An antibody at this site had to accommodate two kinds of chemistry side by side: exposed strands offering backbone hydrogen bonds and acidic side chains, and a helical face mixing hydrophobic groups with arginines. Polar groups covered by a binder give up their water, so they need new partners in return. The target was a DUF1876 domain-containing protein from Rhodoblastus sp., possibly a single domain of it. Every structure and binding effect described here was a computer prediction, with nothing measured.

Target sequence: MALFHMQIVAPDGRDPTECQAELASSRDVWRWIEHVVLRDAHRDGTIRVRDARGDVVVLTGARAARACAIARRTGDALERLAIAV

Starting antibody Fv: VH: QVQLVQSGAEVKKPGSSVKVSCKTSGGTFYYYDLNWVRQAPGQGPEWMGRVLPVLDTTNYAQKFQGRITITADKSTSTAYMELSSLTSEDTAIYYCARLNIGVYSTSKDYWGQGTLVTVSS VL: QSVLTQPPSASGTPGQRVTISCSGSSSNIGANYVNWYQHLPGTAPKLLMSSGTRRASGVPARFSGSKSGTSASLAISGLRSEDEADYYCASYDSSLSAYVFGGGTKLTVL

The predicted pose of the binder on its target:
């Protein structure tokens, strides 16, 4: 288990969204980001994830992260459909 | 305006179980750790465990391992903490909380109003 | 038995400066940020200080925090009667994978 902090800063710097989670590993950080950006479809800005030491472990654009998450889920759905046929 | 609203006070007998609910309103329930913290009379707060609803993962303090279960119902934005094999030492106010401890954060905490659990014979 | 150690009580007169200590270890305060809470009977704990030295919104400037090694300190200058409360330090312990709190300090304003 490790402690992570996510900050999402809007392009104008106002009203940053911050959340904290204990995750089993750093691999779960991308699962966590993906769920956040898919649920908040209007979210824009920069996503910064820090570990407990304060080191930045992820820095990405919210729109880019959302686009990647949608593309991955679309590809997974098509792959599952191809397997079932 | 995030609010955490807990179920009402309970009186329990030794050996029984208690289940406390915590409903989140005015914000997302989904992608934050929801923590359970208790405070017995004359003692400091004691972290019991947490659930992360989005990943459906839990972690429990070693002291409570084996008799605590924390769950989340995403459809109702409600978390539950169940504590079994109660003794008088479990008499405390139980809080659910959304915390930012141990890391750099500019966010405030959110605490439920507390649920008094009294264990007496 | 609290993982973080605080003196059980502290006192001062109005206008004085009071310091409340919090002693931990390399796995908690030594590695992670510290929060301070003010607690009044019948209410949930109120966040005073976060990230070691940041005052929470609405907290007067006379509250300040510091950290050195494995210890942290809360200072209250210009002490007022409304500061009479219980004060708790908190952090995350990496070896326990758990949030840890101090046992609390009861501050009396004489």
């Amino acid at each position: 288990m490790a402690l992570f902090h996510m900050q999402i800063v809007a392009p104008d710097g106002r009203d940053p969204t911050e959340c904290q989670a204990e995750l089993a590993s750093s691999r779960d950080v991308w699962r966590w980001i993906e769920h956040v950006v898919l649920r908040d479809a209007h979210r824009d800005g920069t996503i910064r994830v820090r570990d407990a030491r304060g080191d930045v472990v992820v820095l990405t654009g919210a729109r880019a992260a959302r686009a990647c998450a949608i593309a991955r889920r679309t590809g997974d759905a098509l792959e599952r459909l191809a397997i079932a046929v | 305006q995030v609010q955490l609203v807990q179920s009402g006070a309970e009186v329990k007998k030794p050996g029984s179980s208690v289940k406390v609910s915590c409903k989140t309103s005015g914000g997302t329930f989904y992608y934050y750790d929801l923590n359970w913290v208790r405070q017995a009379p004359g003692q400091g707060p004691e972290w019991m465990g947490r659930v992360l609803p989005v990943l459906d993962t839990t972690n429990y303090a070693q002291k409570f391992q084996g008799r605590i279960t924390i769950t989340a119902d995403k459809s109702t934005s409600t978390a539950y903490m169940e504590l079994s094999s109660l003794t008088s030492e479990d008499t405390a106010i139980y809080y659910c909380a959304r915390l930012n401890i141990g890391v750099y954060s500019t966010s405030k905490d959110y605490w439920g109003q507390g649920t008094l659990v009294t264990v007496s014979s | 038995q609290s993982v973080l150690t605080q003196p059980p009580s502290a006192s001062g007169t109005p206008g004085q400066r009071v310091t409340i200590s919090c002693s931990g270890s390399s796995s908690n305060i030594g590695a992670n940020y510290v929060n301070w809470y003010q607690h009044l009977p019948g209410t949930a704990p109120k966040l005073l200080m976060s990230s070691g030295t940041r005052r929470a919104s609405g907290v007067p400037a006379r509250f300040s925090g510091s950290k050195s090694g494995t210890s942290a300190s809360l200072a209250i200058s210009g002490l007022r009667s409304e500061d009479e409360a219980d004060y708790y330090c908190a952090s995350y312990d990496s070896s326990l994978s758990a949030y840890v709190f101090g046992g609390g300090t009861k501050l009396t304003v004489l």

Numbering runs sequentially along each chain. Antibody residues are marked heavy or light, and all others belong to the target. Each variant was built on, and compared with, the baseline, meaning the best design up to that point.

In the starting model, heavy CDR-H1 lay along the strand from Cys19 to Glu22 and reached the helix at Trp32, Val36 and Arg39. CDR-H2 met that helix and Glu22, CDR-H3 crossed Leu3, His5, Glu18 and Gln20, and light CDR-L3 touched Leu3, Gln20 and Glu22.

## Variant 1

The replacements were histidine in place of heavy Arg50, glutamine in place of heavy Ser105 and lysine in place of light Tyr92. Heavy Arg50 had formed a salt bridge with Glu22, heavy Ser105 had hydrogen-bonded to Glu18, and light Tyr92 had rested on Leu3 while bonding to Glu22.

The variant scored far below the baseline and could not be placed reliably. Changing two partners of Glu22 at once may have undone an anchor.

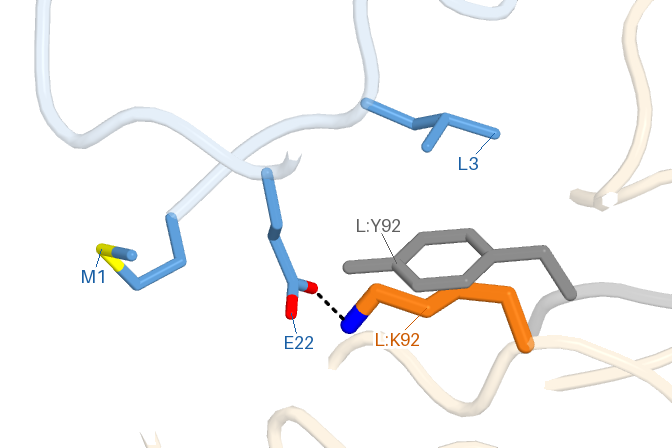
Lysine in place of light Tyr92 near Met1, Leu3 and Glu22, with the old side chain gray, the new one orange and the target's residues blue. Only one of the repeated predictions is pictured each time, with dashes for its possible hydrogen bonds; the text counts only contacts that most of the models share.

## Variant 2

Phenylalanine went in place of heavy Leu55, which lay against the helix at Arg31, and arginine in place of heavy Gly102, which only grazed Leu3 and Ala52.

By the score this was far inferior, and no dependable pose emerged. Both replacements added bulk, so crowding was a possible cause.

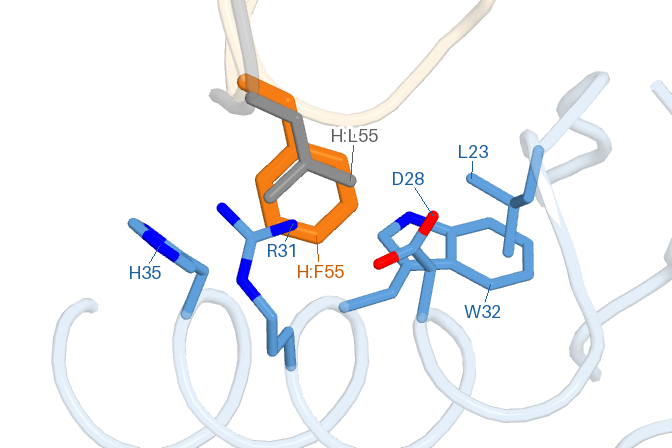
Phenylalanine in place of heavy Leu55, near Arg31, Trp32 and His35.

## Variant 3

This variant had arginine in place of heavy Tyr31, tyrosine in place of heavy Asn59 and methionine in place of light Ser97. Heavy Tyr31 had touched Val36 and Arg39, its backbone bonding to Trp32. Heavy Asn59 had hydrogen-bonded to Glu22, and light Ser97 had brushed Met1 and Glu22.

It scored below the baseline. The pose shifted: heavy Arg31 paired with Asp40, heavy Tyr59 hardly reached the target, and light Met97 leaned on Glu22. Heavy Asp33 lost its backbone pairing with Gln20, and the new salt bridge apparently could not compensate for the altered alignment.

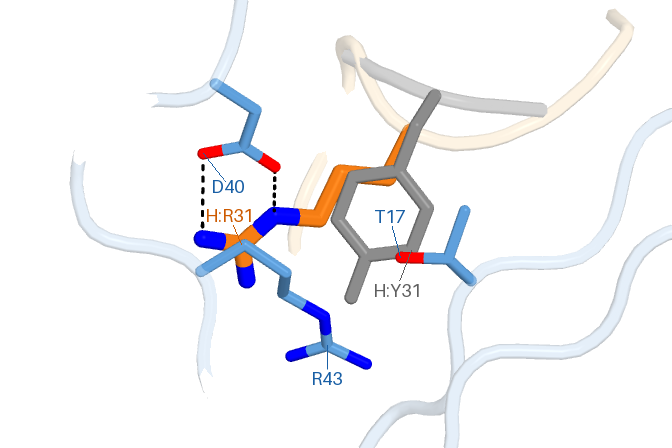
Arginine in place of heavy Tyr31 near Thr17, Asp40 and Arg43, with the old binder laid onto the new pose.

## Variant 4

Isoleucine was put in place of heavy Val54, which touched His35, phenylalanine in place of the barely engaged heavy Gly102, and leucine in place of light Tyr92, the partner of Leu3 and Glu22.

The result scored far below the baseline. Heavy Ile54 reached Val36 and heavy Phe102 spread across Leu3, Phe4, His5 and Gln20, but light Leu92 nearly lost contact. Heavy Asp33 and heavy Asn59 also lost bonds to the strand. Extra packing seemingly did not offset the weakened polar network around Glu22.

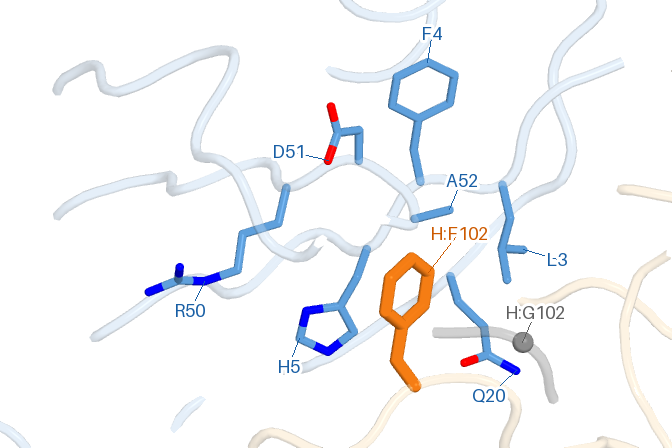
Phenylalanine in place of heavy Gly102 near Leu3, Phe4, His5 and Gln20, with the old binder laid onto the new pose.

## Variant 5

Here asparagine stood in place of heavy Ile101, whose backbone bonded to Gln20, and serine in place of light Ala31, which skimmed Ala52.

This variant scored above the baseline, and both replacements were carried forward. Heavy Asn101 kept the backbone bond, packed against Gln20 and added a hydrogen bond to His5, while light Ser31 remained peripheral. An amide probably suited these polar neighbours better than a hydrocarbon, although it was not tested alone.

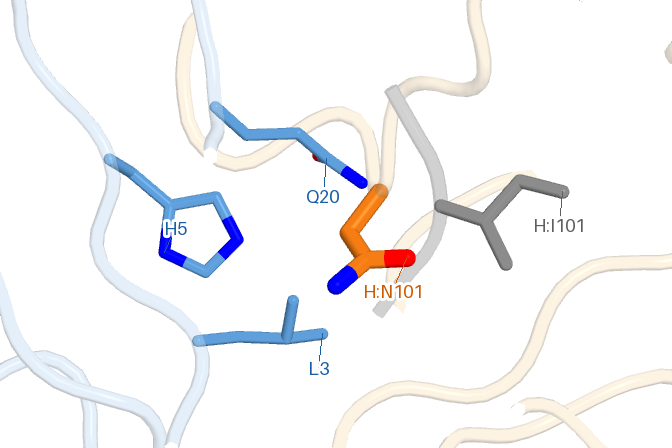
Asparagine in place of heavy Ile101, beside Leu3, His5 and Gln20.

## Variant 6

Phenylalanine in place of heavy Leu55 was paired with tyrosine in place of heavy Thr106. The leucine by now touched Arg31, Trp32 and His35, and the threonine hydrogen-bonded to Glu18.

The pair was far inferior by the score, with no trustworthy pose. Both variants carrying heavy Phe55 had now lost their pose, suggesting that a rigid ring fitted this helical patch poorly.

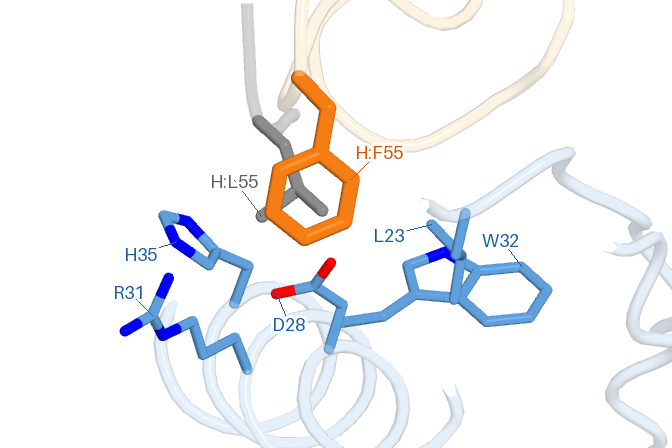
Phenylalanine in place of heavy Leu55, shown with Asp28, Arg31, Trp32 and His35.

## Variant 7

The replacements were isoleucine in place of heavy Val54, phenylalanine in place of heavy Gly102 and aspartate in place of heavy Val103. The valines had touched His35 and the His5 and Arg50 pair, respectively, while the glycine had no stable contact.

The combination scored far below the baseline. Heavy Ile54 and heavy Phe102 both packed against the target, but heavy Asp103 found no lasting partner, even in the target's Arg50. Heavy Tyr31 lost its bond to Trp32, and heavy Arg50 its bond to the Glu22 backbone. The unpaired charge may have contributed.

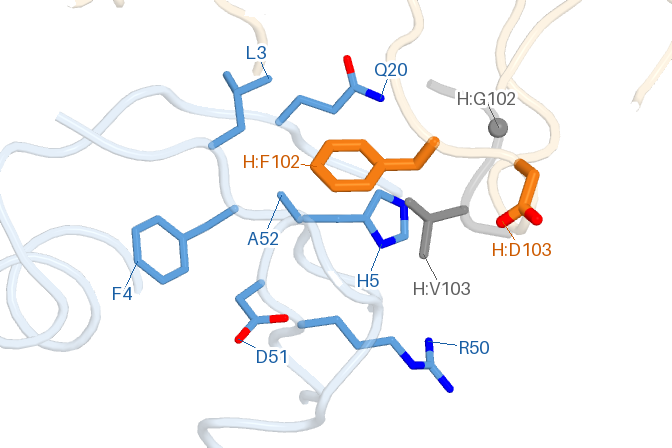
Phenylalanine in place of heavy Gly102 and aspartate in place of heavy Val103, near Leu3, His5, Gln20 and the target's Arg50.

## Variant 8

Glycine went in place of light Ser31, at the fringe near Ala52, and arginine in place of light Ser97, which touched Met1.

The score fell far below the baseline's. Light Gly31 remained marginal and light Arg97 still touched Met1, so the contacts did not explain the drop.

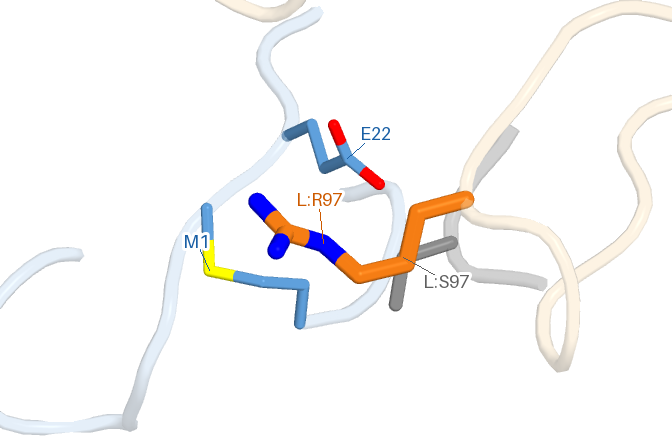
Arginine in place of light Ser97, near Met1 and Glu22.

## Variant 9

This variant carried aspartate in place of heavy Tyr30, which lay on Arg39, and arginine in place of light Tyr92, which contacted Leu3 and Glu22.

It was inferior by the score. Both new charges formed salt bridges, heavy Asp30 with Arg39 and light Arg92 with Glu22. However, heavy Arg50 lost its own bridge to Glu22 and heavy Asn59 its hydrogen bond. The incoming arginine probably competed for a carboxylate that already had partners.

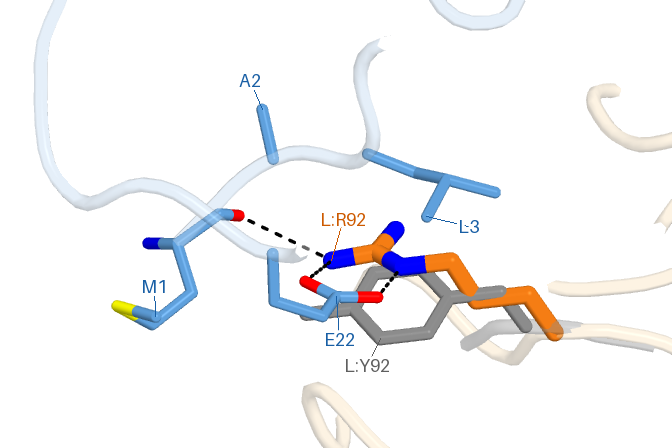
Arginine in place of light Tyr92, beside Met1, Leu3 and Glu22.

## Variant 10

Serine in place of heavy Tyr104 accompanied arginine in place of light Tyr92. The heavy tyrosine had covered His5, Gln7 and Glu18 and bonded to the target's Arg50, and the light one had met Leu3 and Glu22.

The variant scored far below the baseline, and its position became uncertain. Serine could hardly cover the same area as a ring, which may have compounded any competition at Glu22.

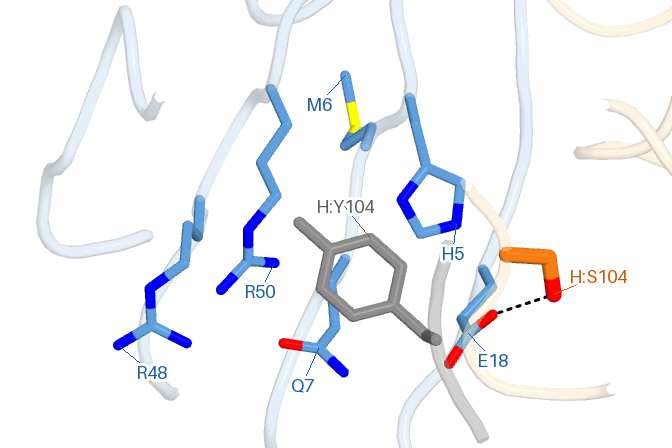
Serine in place of heavy Tyr104, near His5, Gln7, Glu18 and the target's Arg50.

## Variant 11

Asparagine was put in place of heavy Tyr32, phenylalanine in place of heavy Gly102 and asparagine in place of light Thr53. The tyrosine had packed against Cys19, and neither of the others had a consistent contact.

By the score this was superior, and all three replacements entered the baseline. Heavy Asn32 kept Cys19 and bonded to the Gln20 backbone. Heavy Phe102 covered Leu3, Phe4, His5 and Gln20, although heavy Asn101 lost its bond to His5, and light Asn53 stayed clear of the target. The same ring had packed there in variants 4 and 7, so any benefit seemingly depended on accompanying replacements leaving the strand bonds intact.

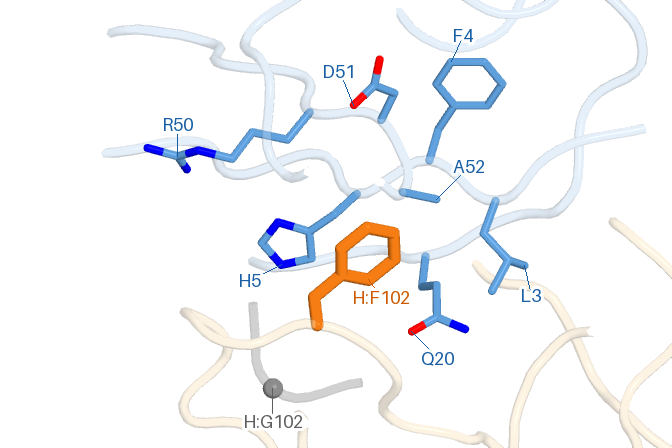
Phenylalanine in place of heavy Gly102, against Leu3, Phe4, His5 and Gln20.

## Variant 12

The replacements were glycine in place of heavy Asp33 and threonine in place of light Ser97, the neighbour of Met1. The aspartate had paired backbones with Gln20, touched Ala21 and bonded to the Glu22 backbone.

This design was far inferior by the score. Light Thr97 still touched Met1, but heavy Gly33 retained only the backbone pairing, and heavy Asn59 lost its bond to Glu22. The aspartate side chain had probably helped organize this edge of the interface.

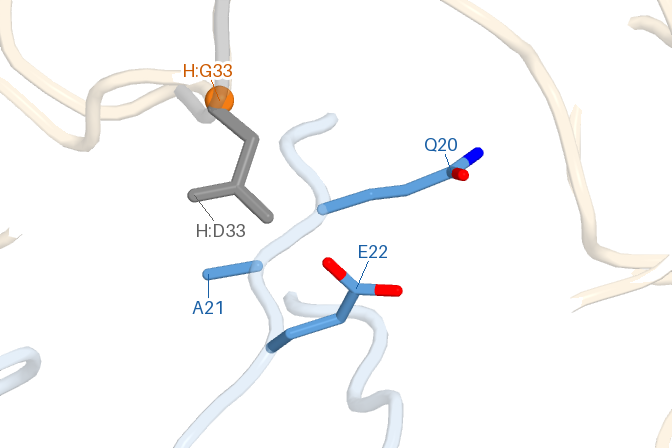
Glycine in place of heavy Asp33, alongside Gln20, Ala21 and Glu22.

## Variant 13

Aspartate went in place of heavy Tyr30, next to Arg39, and histidine in place of heavy Thr106, whose backbone bonded to Glu18.

The variant scored about level with the baseline and was not kept. Heavy Asp30 again formed a salt bridge with Arg39, while heavy His106 traded the Glu18 bond for contact with Pro16. The effects may have cancelled, or both may have been small.

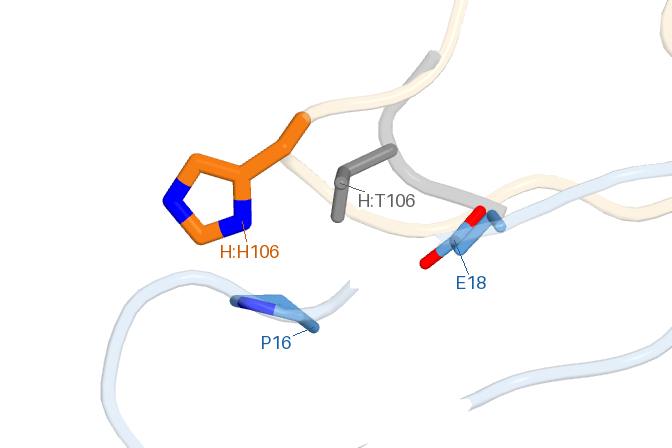
Histidine in place of heavy Thr106, near Pro16 and Glu18.

## Variant 14

Alanine in place of heavy Tyr30, which touched Arg39, was combined with isoleucine in place of heavy Val54, which touched His35.

The pair scored above the baseline and was carried forward. Each residue kept its predecessor's partner, so the contacts offered no clear explanation. The ring at heavy position 30 appeared dispensable. Isoleucine may have fitted the helix more closely, though variants 4 and 7 showed that it guaranteed no gain.

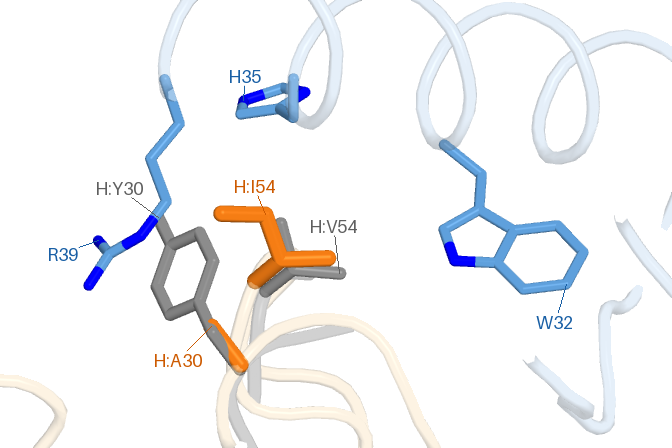
Isoleucine in place of heavy Val54 and alanine in place of heavy Tyr30, near Trp32, His35 and Arg39.

## Variant 15

Isoleucine stood in place of light Tyr92 and aspartate in place of light Ser97. The tyrosine had touched Leu3 and bonded to Glu22 and the Met1 backbone, while the serine lay against Met1.

The outcome was a score far below the baseline's and no reliable pose. Isoleucine lacked the tyrosine's hydroxyl, and a new acid near Glu22 may have added repulsion.

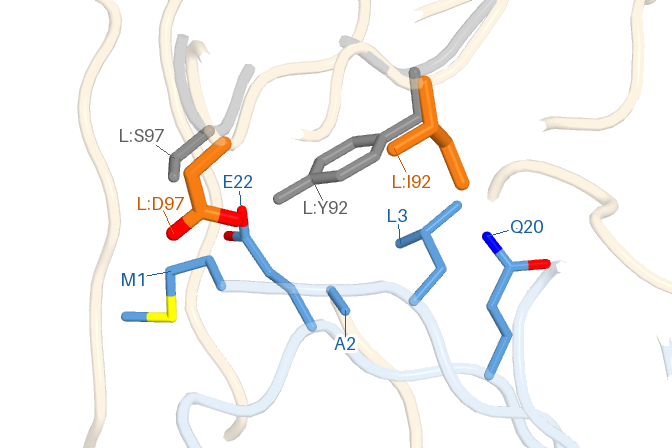
Isoleucine in place of light Tyr92 and aspartate in place of light Ser97 near Met1, Leu3 and Glu22, with the variant laid onto the earlier design's pose.

## Variant 16

This variant had phenylalanine in place of heavy Ile54, which lay on His35, and threonine in place of light Ser97, beside Met1.

It proved far inferior by the score. Heavy Phe54 reached Arg31, Trp32 and His35, but heavy Leu55 lost Trp32 and heavy Ala30 lost Arg39. The ring may have displaced its neighbours. Light Thr97 still touched Met1, but having also appeared in variant 12, it could have shared responsibility.

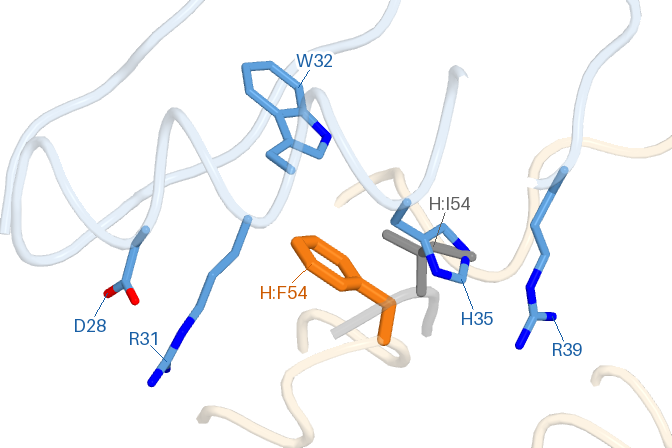
Phenylalanine in place of heavy Ile54, near Arg31, Trp32, His35 and Arg39.

## Variant 17

Glutamate went in place of heavy Tyr31 and threonine in place of heavy Leu55. The tyrosine had packed against Cys19, Val36 and Arg39, and the leucine against Arg31, Trp32 and His35.

The variant scored far below the baseline. Heavy Glu31 bonded to His35 and formed a salt bridge with Arg39, whereas heavy Thr55 lost steady contact. The new polar bonds probably could not repay the lost hydrophobic cover and the cost of stripping water from a carboxylate.

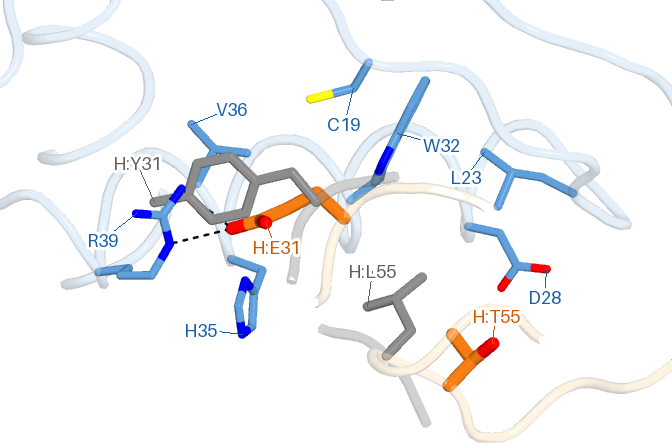
Glutamate in place of heavy Tyr31 and threonine in place of heavy Leu55, near Cys19, Trp32, His35, Val36 and Arg39.

## What the target asked of a binder

Variant 14 was the best design overall, scoring far above the start with a confidently predicted interface. It carried heavy Ala30, Asn32, Ile54, Asn101 and Phe102, together with light Ser31 and Asn53.

Final antibody Fv: VH: QVQLVQSGAEVKKPGSSVKVSCKTSGGTFAYNDLNWVRQAPGQGPEWMGRVLPILDTTNYAQKFQGRITITADKSTSTAYMELSSLTSEDTAIYYCARLNNFVYSTSKDYWGQGTLVTVSS VL: QSVLTQPPSASGTPGQRVTISCSGSSSNIGSNYVNWYQHLPGTAPKLLMSSGNRRASGVPARFSGSKSGTSASLAISGLRSEDEADYYCASYDSSLSAYVFGGGTKLTVL

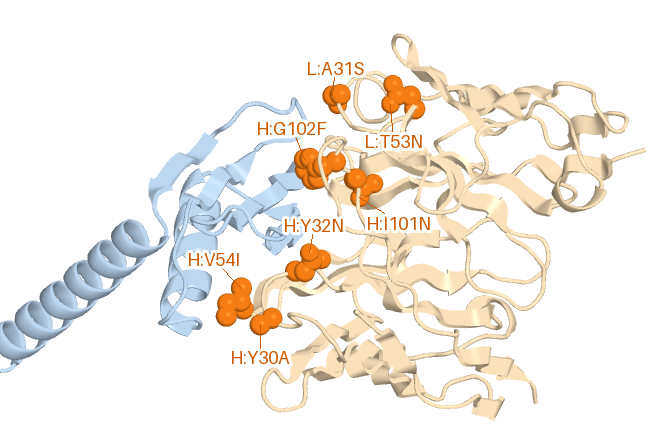
The final complex, with the target pale blue, the binder pale orange and the side chains that differ from the start as orange spheres.

Replacements always came in groups, so preferences at single positions remained inferences. The predictions favored precise polar partners along the strand from Glu18 to Glu22. Heavy Asp33 paired with its backbone, heavy Asn32, heavy Asn101 and light Tyr99 bonded to Gln20, and the small hydroxyl residues heavy Ser105 and Thr106 met Glu18. Glu22 was best served by heavy Arg50, heavy Asn59 and light Tyr92 together.

On the strand face around Leu3 and His5, the models favored aromatic cover from heavy Phe102 and Tyr104. Against the helix they favored heavy Tyr31 and medium-sized aliphatic side chains at heavy positions 54 and 55, while alanine sufficed at heavy position 30.

The predictions argued against rings at heavy positions 54 and 55, shrinking heavy Asp33, Leu55 or Tyr104, and charging heavy position 31. Every variant that replaced light Tyr92 or Ser97 scored lower, and none that added a salt bridge scored higher. New contacts were favored only when the existing hydrogen bonds along the strand largely survived.